The target is a Roadblock/LAMTOR2 domain-containing protein from Nitrososphaerota incertae sedis. Its binding site consists mostly of a long stretch of loop, bordered by helices.

Target sequence: MESEKYHKIYETIQNIDSKIRFITIIDYEGRLLFGGQKEGVSNYLKPDHQKESLRHAMDAWKLRDKFSNYIGKGKYAVVEYEKIKRISIPFEENKMIYLTTEVDADHQSIVNSILKLVE

The binder is an antibody Fv, and its starting sequence is: VH: QITLKESGPTLVKPTQTLTLTCTFSGFSASHFNFKVSWIRQPPGKALEWLASINYKDKTTNNPSLKSRLTVTKDTSKNQVVLTMTNMDPVDTATYYCARVLNWDGQYVGLDVWGQGTLVTVSS VL: DIQMTQSPSSLSTSVGDRVTITCRASQGIEHYLAWYQQKPGKAPKLLIYAADSLLSGVASRFSGSGSGTDFTFTISSLQPEDVATYFCQQYQSTPWTFGQGTKLEIK

Folding the sequences together gives this model.
Amino acid sequence: MESEKYHKIYETIQNIDSKIRFITIIDYEGRLLFGGQKEGVSNYLKPDHQKESLRHAMDAWKLRDKFSNYIGKGKYAVVEYEKIKRISIPFEENKMIYLTTEVDADHQSIVNSILKLVE
Amino acid sequence: QITLKESGPTLVKPTQTLTLTCTFSGFSASHFNFKVSWIRQPPGKALEWLASINYKDKTTNNPSLKSRLTVTKDTSKNQVVLTMTNMDPVDTATYYCARVLNWDGQYVGLDVWGQGTLVTVSS
Amino acid sequence: DIQMTQSPSSLSTSVGDRVTITCRASQGIEHYLAWYQQKPGKAPKLLIYAADSLLSGVASRFSGSGSGTDFTFTISSLQPEDVATYFCQQYQSTPWTFGQGTKLEIK
């Protein structure tokens, strides 16, 4: 049941833009609950580094969340590297949608679509 | 303990259709990480990947054999079935099913294999 | 299709020797390279994934290196039980393809 919900979200996000590379739902410890590398798309990070990257994304979000009492809840984060963009969007009370895109992806359009999906 | 086992005919005639069943245990066909592949090895030759199937029944087939291959899954029976049409003596090989290992959102290789079944195609 | 070419095709050496096997991909495959061991009459056994990552439970004398197109598999000190055929495999893109194998024997 929860797996079926995550599958539908994953499929919907995958179809937003062809430049999406990696889509996951992670818990508050950065552990992968659903998703992964898009079929046919390479991942620049080896599995151990990908695991660390997911933990890093959630840890970074927790650090930013310290200011939410002053400036409101965080809505999303986009971090651009030379080869990819990393996008974090809070999901439910204690989870995150984490994805990566090509650097030339329209990340704002992608983010807006996901925010509308998870409203 | 994760296991896979191939079953089906060991001898088929040219032009016949081969049906092989992979029965597995120790992992779930409904889990989002589920992927099983069929691989064959002609005697004395390299391994050849045939096809894979995931938890949602999406298949990926080797293009050189695409029109001849069908892979289906029965989640309730823990079975993956390979059907290969129009068999020819060049298709004589040991056929394996194997689990595709997924770690941290990436596939990393074929970590558990069945023992294999030799299929001979001969008139 | 991505061709995987192994060298040498066969190798005979002594217990305790260092063994090196190479694998070349016809185009870049980044780190998407696995190494397998296959003994006669048996299914392949995965040893190394992601070019250089040792699968849990595999002896530490086995190692891998490389990225892109050129990859190396090493046995630091050959043991009698290491007699087998070794295969590389790319899994970056379908069809997934295997090298032709390197048959390893002890003198």
């Amino acid at each position: 049941m929860e797996s079926e919900k995550y599958h539908k979200i994953y499929e919907t996000i995958q179809n937003i833009d062809s430049k999406i590379r990696f889509i996951t739902i992670i818990d508050y410890e950065g552990r992968l609950l659903f998703g992964g590398q898009k079929e046919g798309v390479s991942n620049y990070l080896k599995p151990d580094h990908q695991k660390e990257s997911l933990r890093h994304a959630m840890d970074a979000w927790k650090l930013r969340d310290k200011f939410s009492n002053y400036i409101g809840k965080g809505k999303y984060a986009v971090v651009e590297y030379e080869k990819i963009k990393r996008i974090s969007i809070p999901f439910e009370e204690n989870k995150m949608i984490y994805l990566t895109t090509e650097v030339d992806a329209d990340h704002q359009s992608i983010v807006n679509s996901i925010l509308k999906l998870v409203e | 303990q994760i296991t896979l086992k191939e079953s089906g005919p060991t001898l088929v005639k040219p032009t016949q259709t081969l049906t092989l069943t992979c029965t597995f245990s120790g992992f779930s066909a409904s889990h989002f990480n589920f992927k099983v592949s069929w691989i064959r090895q002609p005697p004395g030759k390299a391994l050849e990947w045939l096809a894979s199937i995931n938890y949602k029944d999406k298949t990926t087939n080797n293009p050189s054999l695409k029109s001849r291959l069908t892979v289906t899954k029965d989640t309730s029976k823990n079975q993956v079935v390979l059907t290969m049409t129009n068999m020819d003596p060049v298709d004589t090989a040991t056929y394996y099913c194997a689990r595709v290992l997924n770690w941290d959102g990436q596939y990393v290789g074929l970590d558990v294999w069945g023992q294999g079944t030799l299929v001979t195609v001969s008139s | 299709d991505i061709q995987m070419t192994q060298s040498p095709s066969s190798l005979s050496t002594s217990v305790g020797d260092r063994v090196t096997i190479t694998c070349r991909a016809s185009q870049g495959i980044e780190h998407y390279l696995a190494w397998y061991q296959q003994k006669p009459g048996k299914a392949p056994k995965l040893l190394i994934y992601a070019a250089d990552s040792l699968l849990s439970g595999v002896a530490s004398r086995f190692s891998g290196s490389g990225s892109g197109t050129d990859f190396t598999f090493t046995i630091s000190s050959l043991q009698p039980e290491d007699v087998a055929t070794y295969f590389c495999q790319q899994y970056q893109s379908t069809p997934w393809t295997f090298g032709q194998g390197t048959k390893l024997e002890i003198k």

Binder residues carry the prefix VH or VL and are numbered sequentially along each chain; residues without a prefix belong to the target. Every structure and outcome here reflects a computed view of the interface, not a laboratory measurement. Each round tests a substitution on the incumbent, the best design so far.

Round 1 tests VH F32M in CDR-H1, where the phenylalanine lies against Leu32, Leu33, Phe34 and Gly35 of the target loop. The thing to know about this substitution is that it weakens the predicted interaction, so it is dropped. The methionine takes up no clearly defined position. A flexible chain is probably a poor stand-in for a rigid ring on this hydrophobic patch.

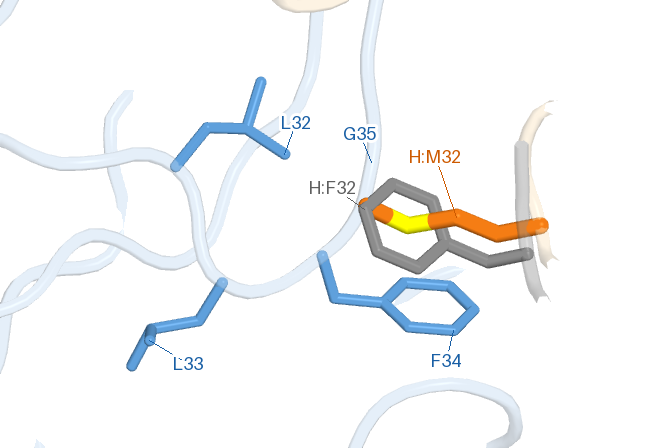
VH F32M, with the old side chain in gray, the new one in orange, and target Leu32, Leu33, Phe34 and Gly35 in blue. In every panel, a dashed line is a polar contact in that particular model; the description keeps to bonds found in a majority of the models.

Round 2 tests VH D104W in CDR-H3, where the aspartate rests against Lys51 on a target helix. The mutant should bind about as the incumbent does, and the starting design stays. The tryptophan reaches Phe22, Leu32, Pro47, Gln50, Lys51 and Leu54, and takes over a backbone hydrogen bond to Gln37 from VH Gly105. Elsewhere, VH Lys56 and VL Tyr49 gain contacts while VL Glu30 loses its bond to Ser42, so gains and losses may cancel.

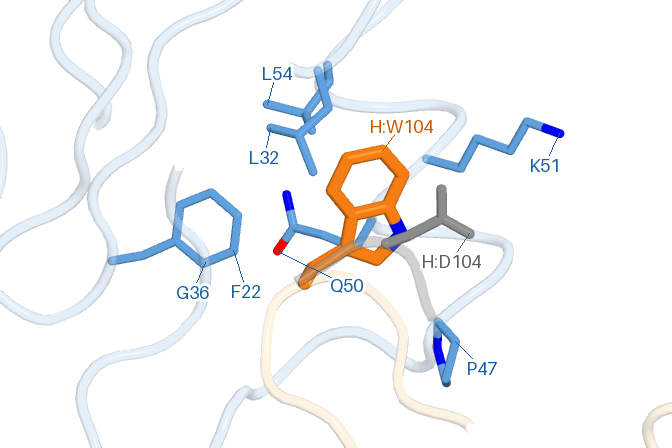
VH D104W among target Phe22, Leu32, Pro47, Gln50, Lys51 and Leu54.

Round 3 tests VH W103L, replacing a CDR-H3 tryptophan that leans on Pro47. This variant is predicted to be a far stronger binder and becomes the incumbent. Leucine touches the same proline, so the contacts do not explain the gain. Perhaps the smaller hydrophobic side chain is easier to accommodate.

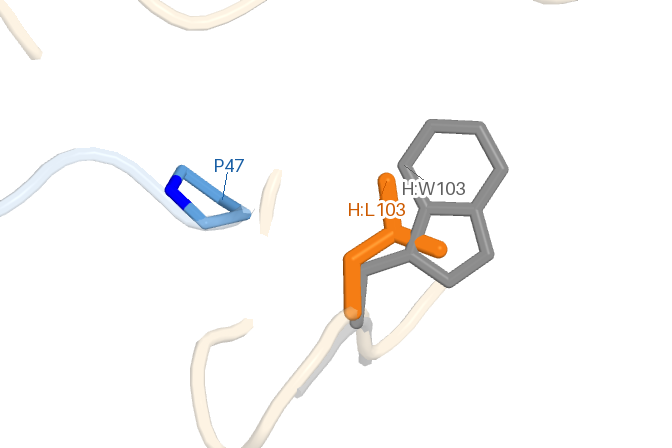
VH W103L beside target Pro47.

Round 4 tests VL E30L in CDR-L1, where the glutamate hydrogen-bonds to Ser42. The substitution strengthens the modelled interaction and is carried forward alongside VH W103L. Leucine gives up the hydrogen bond and only grazes Ser42, Asn43 and Tyr44. The benefit may come less from new packing than from removing a charge that is costly to shield from water.

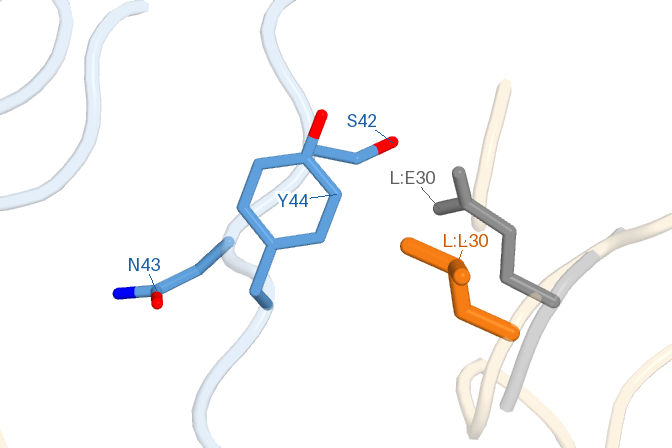
VL E30L beside target Ser42, Asn43 and Tyr44.

Round 5 tests VH K56A in CDR-H2, shortening a lysine that lies against His7. The mutant should bind much as the incumbent does, so lysine stays. Alanine scarcely reaches His7, which suggests that the longer side chain's contact with this helix contributes little.

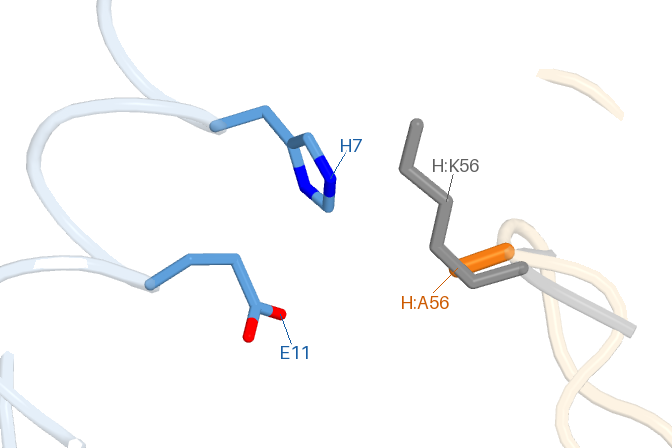
VH K56A with target His7 and Glu11.

Round 6 tests VH F32V, again replacing the ring that covers Leu32 through Gly35. The variant is a weaker predicted binder than the incumbent and is set aside. Valine retains contact only with Phe34. It is hydrophobic, but apparently too short to span the patch.

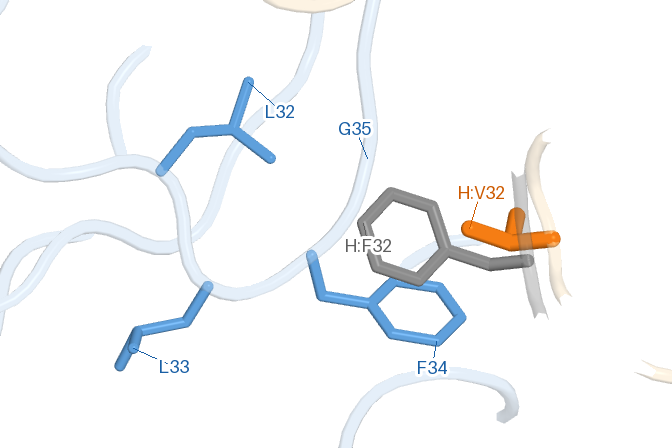
VH F32V with target Leu32, Leu33, Phe34 and Gly35.

Round 7 tests VH L103M, at the leucine now resting on Pro47. This substitution leaves the computed interaction essentially unchanged, and leucine is retained. Methionine meets the same proline. Since it matches leucine, and leucine outranks tryptophan, the position seems to suit a medium-sized hydrophobic side chain, whether branched or not.

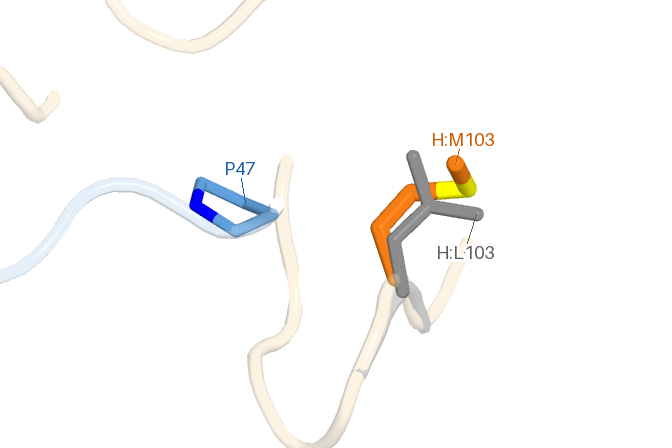
VH L103M beside target Pro47.

Round 8 tests VL H31L in CDR-L1, where the histidine sits against Lys46. The mutant is expected to bind far less avidly than the incumbent and is discarded. Leucine still touches Lys46, while VL Tyr32 gains packing with Asn43 and VL Tyr49 with Pro47, so the contacts leave the drop unexplained. In the starting design this histidine hydrogen-bonds to the backbone of Asn43, hinting at a polar role that leucine cannot fill.

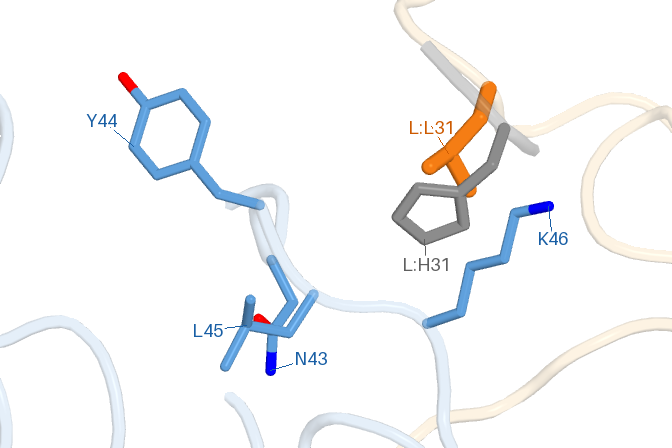
VL H31L with target Asn43, Tyr44, Leu45 and Lys46.

Round 9 tests VH D104N, neutralizing an aspartate that now touches both Pro47 and Lys51. The variant is about level with the incumbent in predicted binding and is not adopted. Asparagine keeps both contacts and adds a hydrogen bond to the backbone of Pro47. That bond may merely replace one to water, and the negative charge appears dispensable despite the nearby lysine.

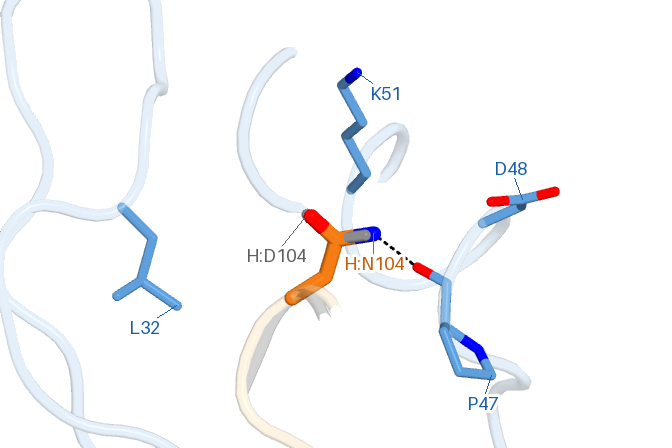
VH D104N with target Leu32, Pro47, Asp48 and Lys51.

Round 10 tests VH F32L, exchanging the aromatic ring over Leu32 through Gly35 for a branched aliphatic group. The substitution weakens the predicted interaction, so phenylalanine remains. Leucine contacts Tyr10, Phe34 and Gly35 but lets go of Leu32 and Leu33, while VH Tyr55 and VH Lys56 shift from His7 to Glu11. Methionine, valine and leucine all fall short here, plausibly because none covers the whole patch as the flat ring does.

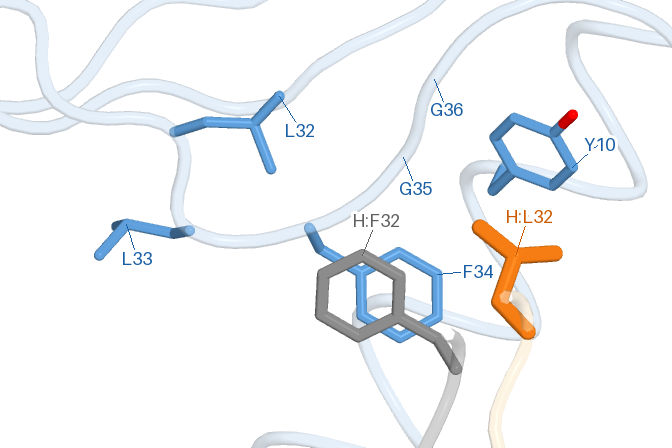
VH F32L with target Tyr10 and Leu32 through Gly36.

Round 11 tests VH G105T in CDR-H3, where the glycine makes a backbone-to-backbone hydrogen bond with Gln37. The mutant is expected to bind less avidly than the incumbent, and glycine is kept. Threonine preserves the bond and adds contacts with Phe22, Leu32 and Gly36, but neighboring VH Asp104 leaves Pro47 and Lys51 for Leu32. A side chain here probably alters how CDR-H3 sits, at a cost the added packing does not repay.

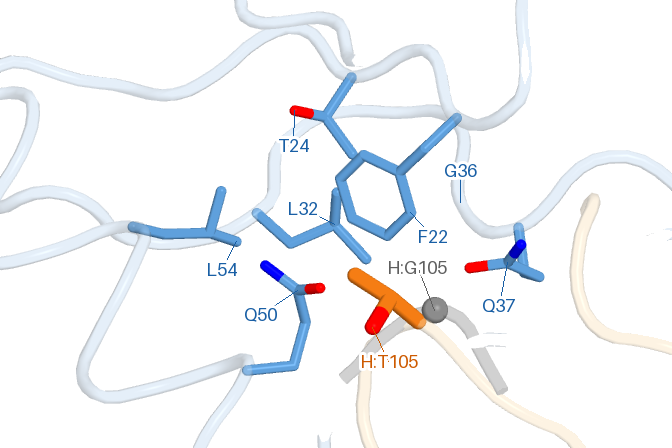
VH G105T with target Phe22, Leu32, Gly36 and Gln37 among the surrounding residues.

Round 12 tests VH T60R in CDR-H2, at a threonine with no consistent contact with the target. The variant is about the same as the incumbent in computed binding, so threonine stays. Arginine forms a salt bridge with Glu39. That glutamate already pairs with VH Lys35 in the starting design, and a second positive partner may have little to add.

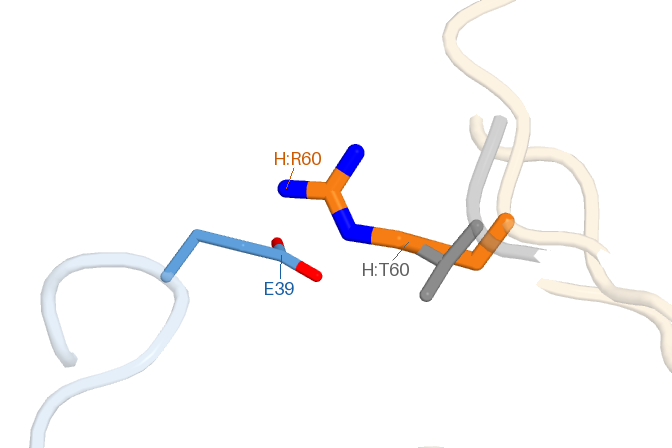
VH T60R beside target Glu39.

Round 13 tests VH D104W on the current incumbent, whose aspartate contacts Pro47 and Lys51. The thing to know is that here it strengthens the predicted interaction, and it is carried forward. The tryptophan lies against Leu32, Gln50, Lys51 and Leu54, its broad ring bridging loop and helix and likely burying nonpolar surface.

The same substitution makes no clear difference in round 2, where VH Gly105 loses its bond to Gln37; this time that bond survives. Having leucine in place of tryptophan at VH position 103 may leave more room, but the two backgrounds also differ by VL E30L, so neither change can take sole credit.

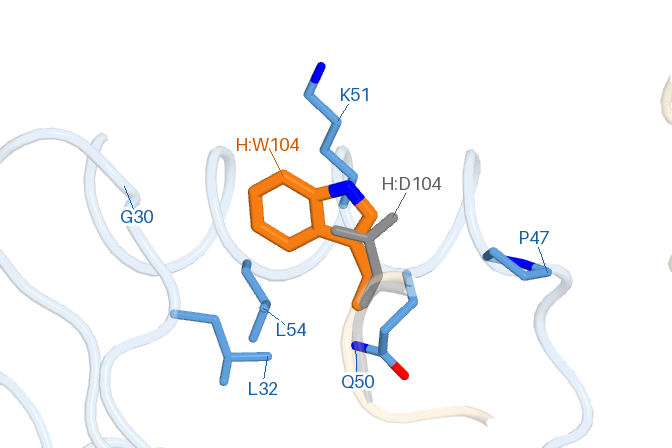
VH D104W with target Gly30, Leu32, Pro47, Gln50, Lys51 and Leu54.

Round 14 tests VL H31G. In this incumbent, the histidine hydrogen-bonds to the backbone of Asn43 and rests against Leu45 and Lys46. The mutant is predicted to bind far less avidly and is dropped. Glycine holds no lasting contact with the target, although VL Tyr32 picks up packing with Asn43. Together with the leucine result, this suggests that the position needs both the bulk and the hydrogen-bonding ability of histidine.

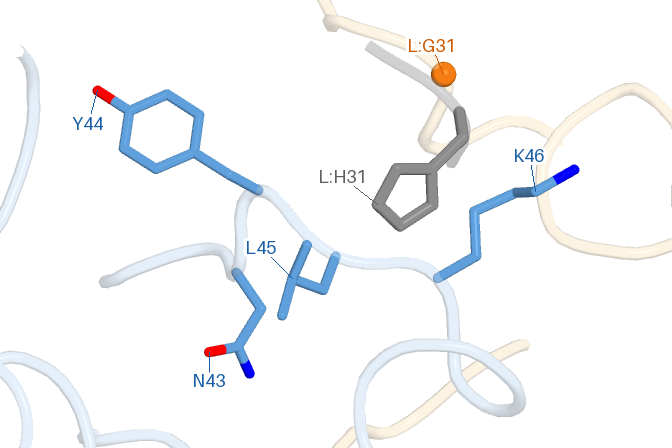
VL H31G with target Asn43, Tyr44, Leu45 and Lys46.

The best design of the series combines VH W103L/D104W with VL E30L. It ranks far above the start in predicted binding, and its interface is modelled with confidence.

Final sequence: VH: QITLKESGPTLVKPTQTLTLTCTFSGFSASHFNFKVSWIRQPPGKALEWLASINYKDKTTNNPSLKSRLTVTKDTSKNQVVLTMTNMDPVDTATYYCARVLNLWGQYVGLDVWGQGTLVTVSS VL: DIQMTQSPSSLSTSVGDRVTITCRASQGILHYLAWYQQKPGKAPKLLIYAADSLLSGVASRFSGSGSGTDFTFTISSLQPEDVATYFCQQYQSTPWTFGQGTKLEIK

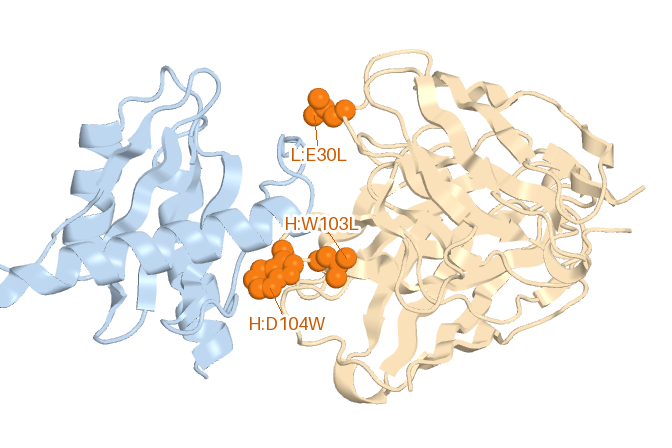
The final complex, with the target in pale blue, the binder in pale orange, and the side chains of VH W103L/D104W and VL E30L as orange spheres.

For this target, the predictions favor hydrophobic side chains matched in size to their patches: phenylalanine at VH 32 across Leu32 through Gly35, leucine or methionine at VH 103 on Pro47, and, in the final background, tryptophan at VH 104 between Leu32 and the helix bearing Leu54. They favor glycine at VH 105 beside Gln37, histidine at VL 31 along Asn43 through Lys46, and leucine over glutamate at VL 30.

Around these positions lie polar contacts that no round tests directly. VH Lys35 and VL Asp52 form salt bridges with Glu39 and Lys46 respectively, while VH Gln106 and VL Tyr32 hydrogen-bond to the loop's backbone. Extra polar contacts from asparagine at VH 104 or arginine at VH 60 bring no clear computed gain. The predictions argue against trading the ring at VH 32 for an aliphatic chain, placing tryptophan at VH 103, crowding VH 105 with threonine, and replacing the polar ring at VL 31 with leucine or glycine.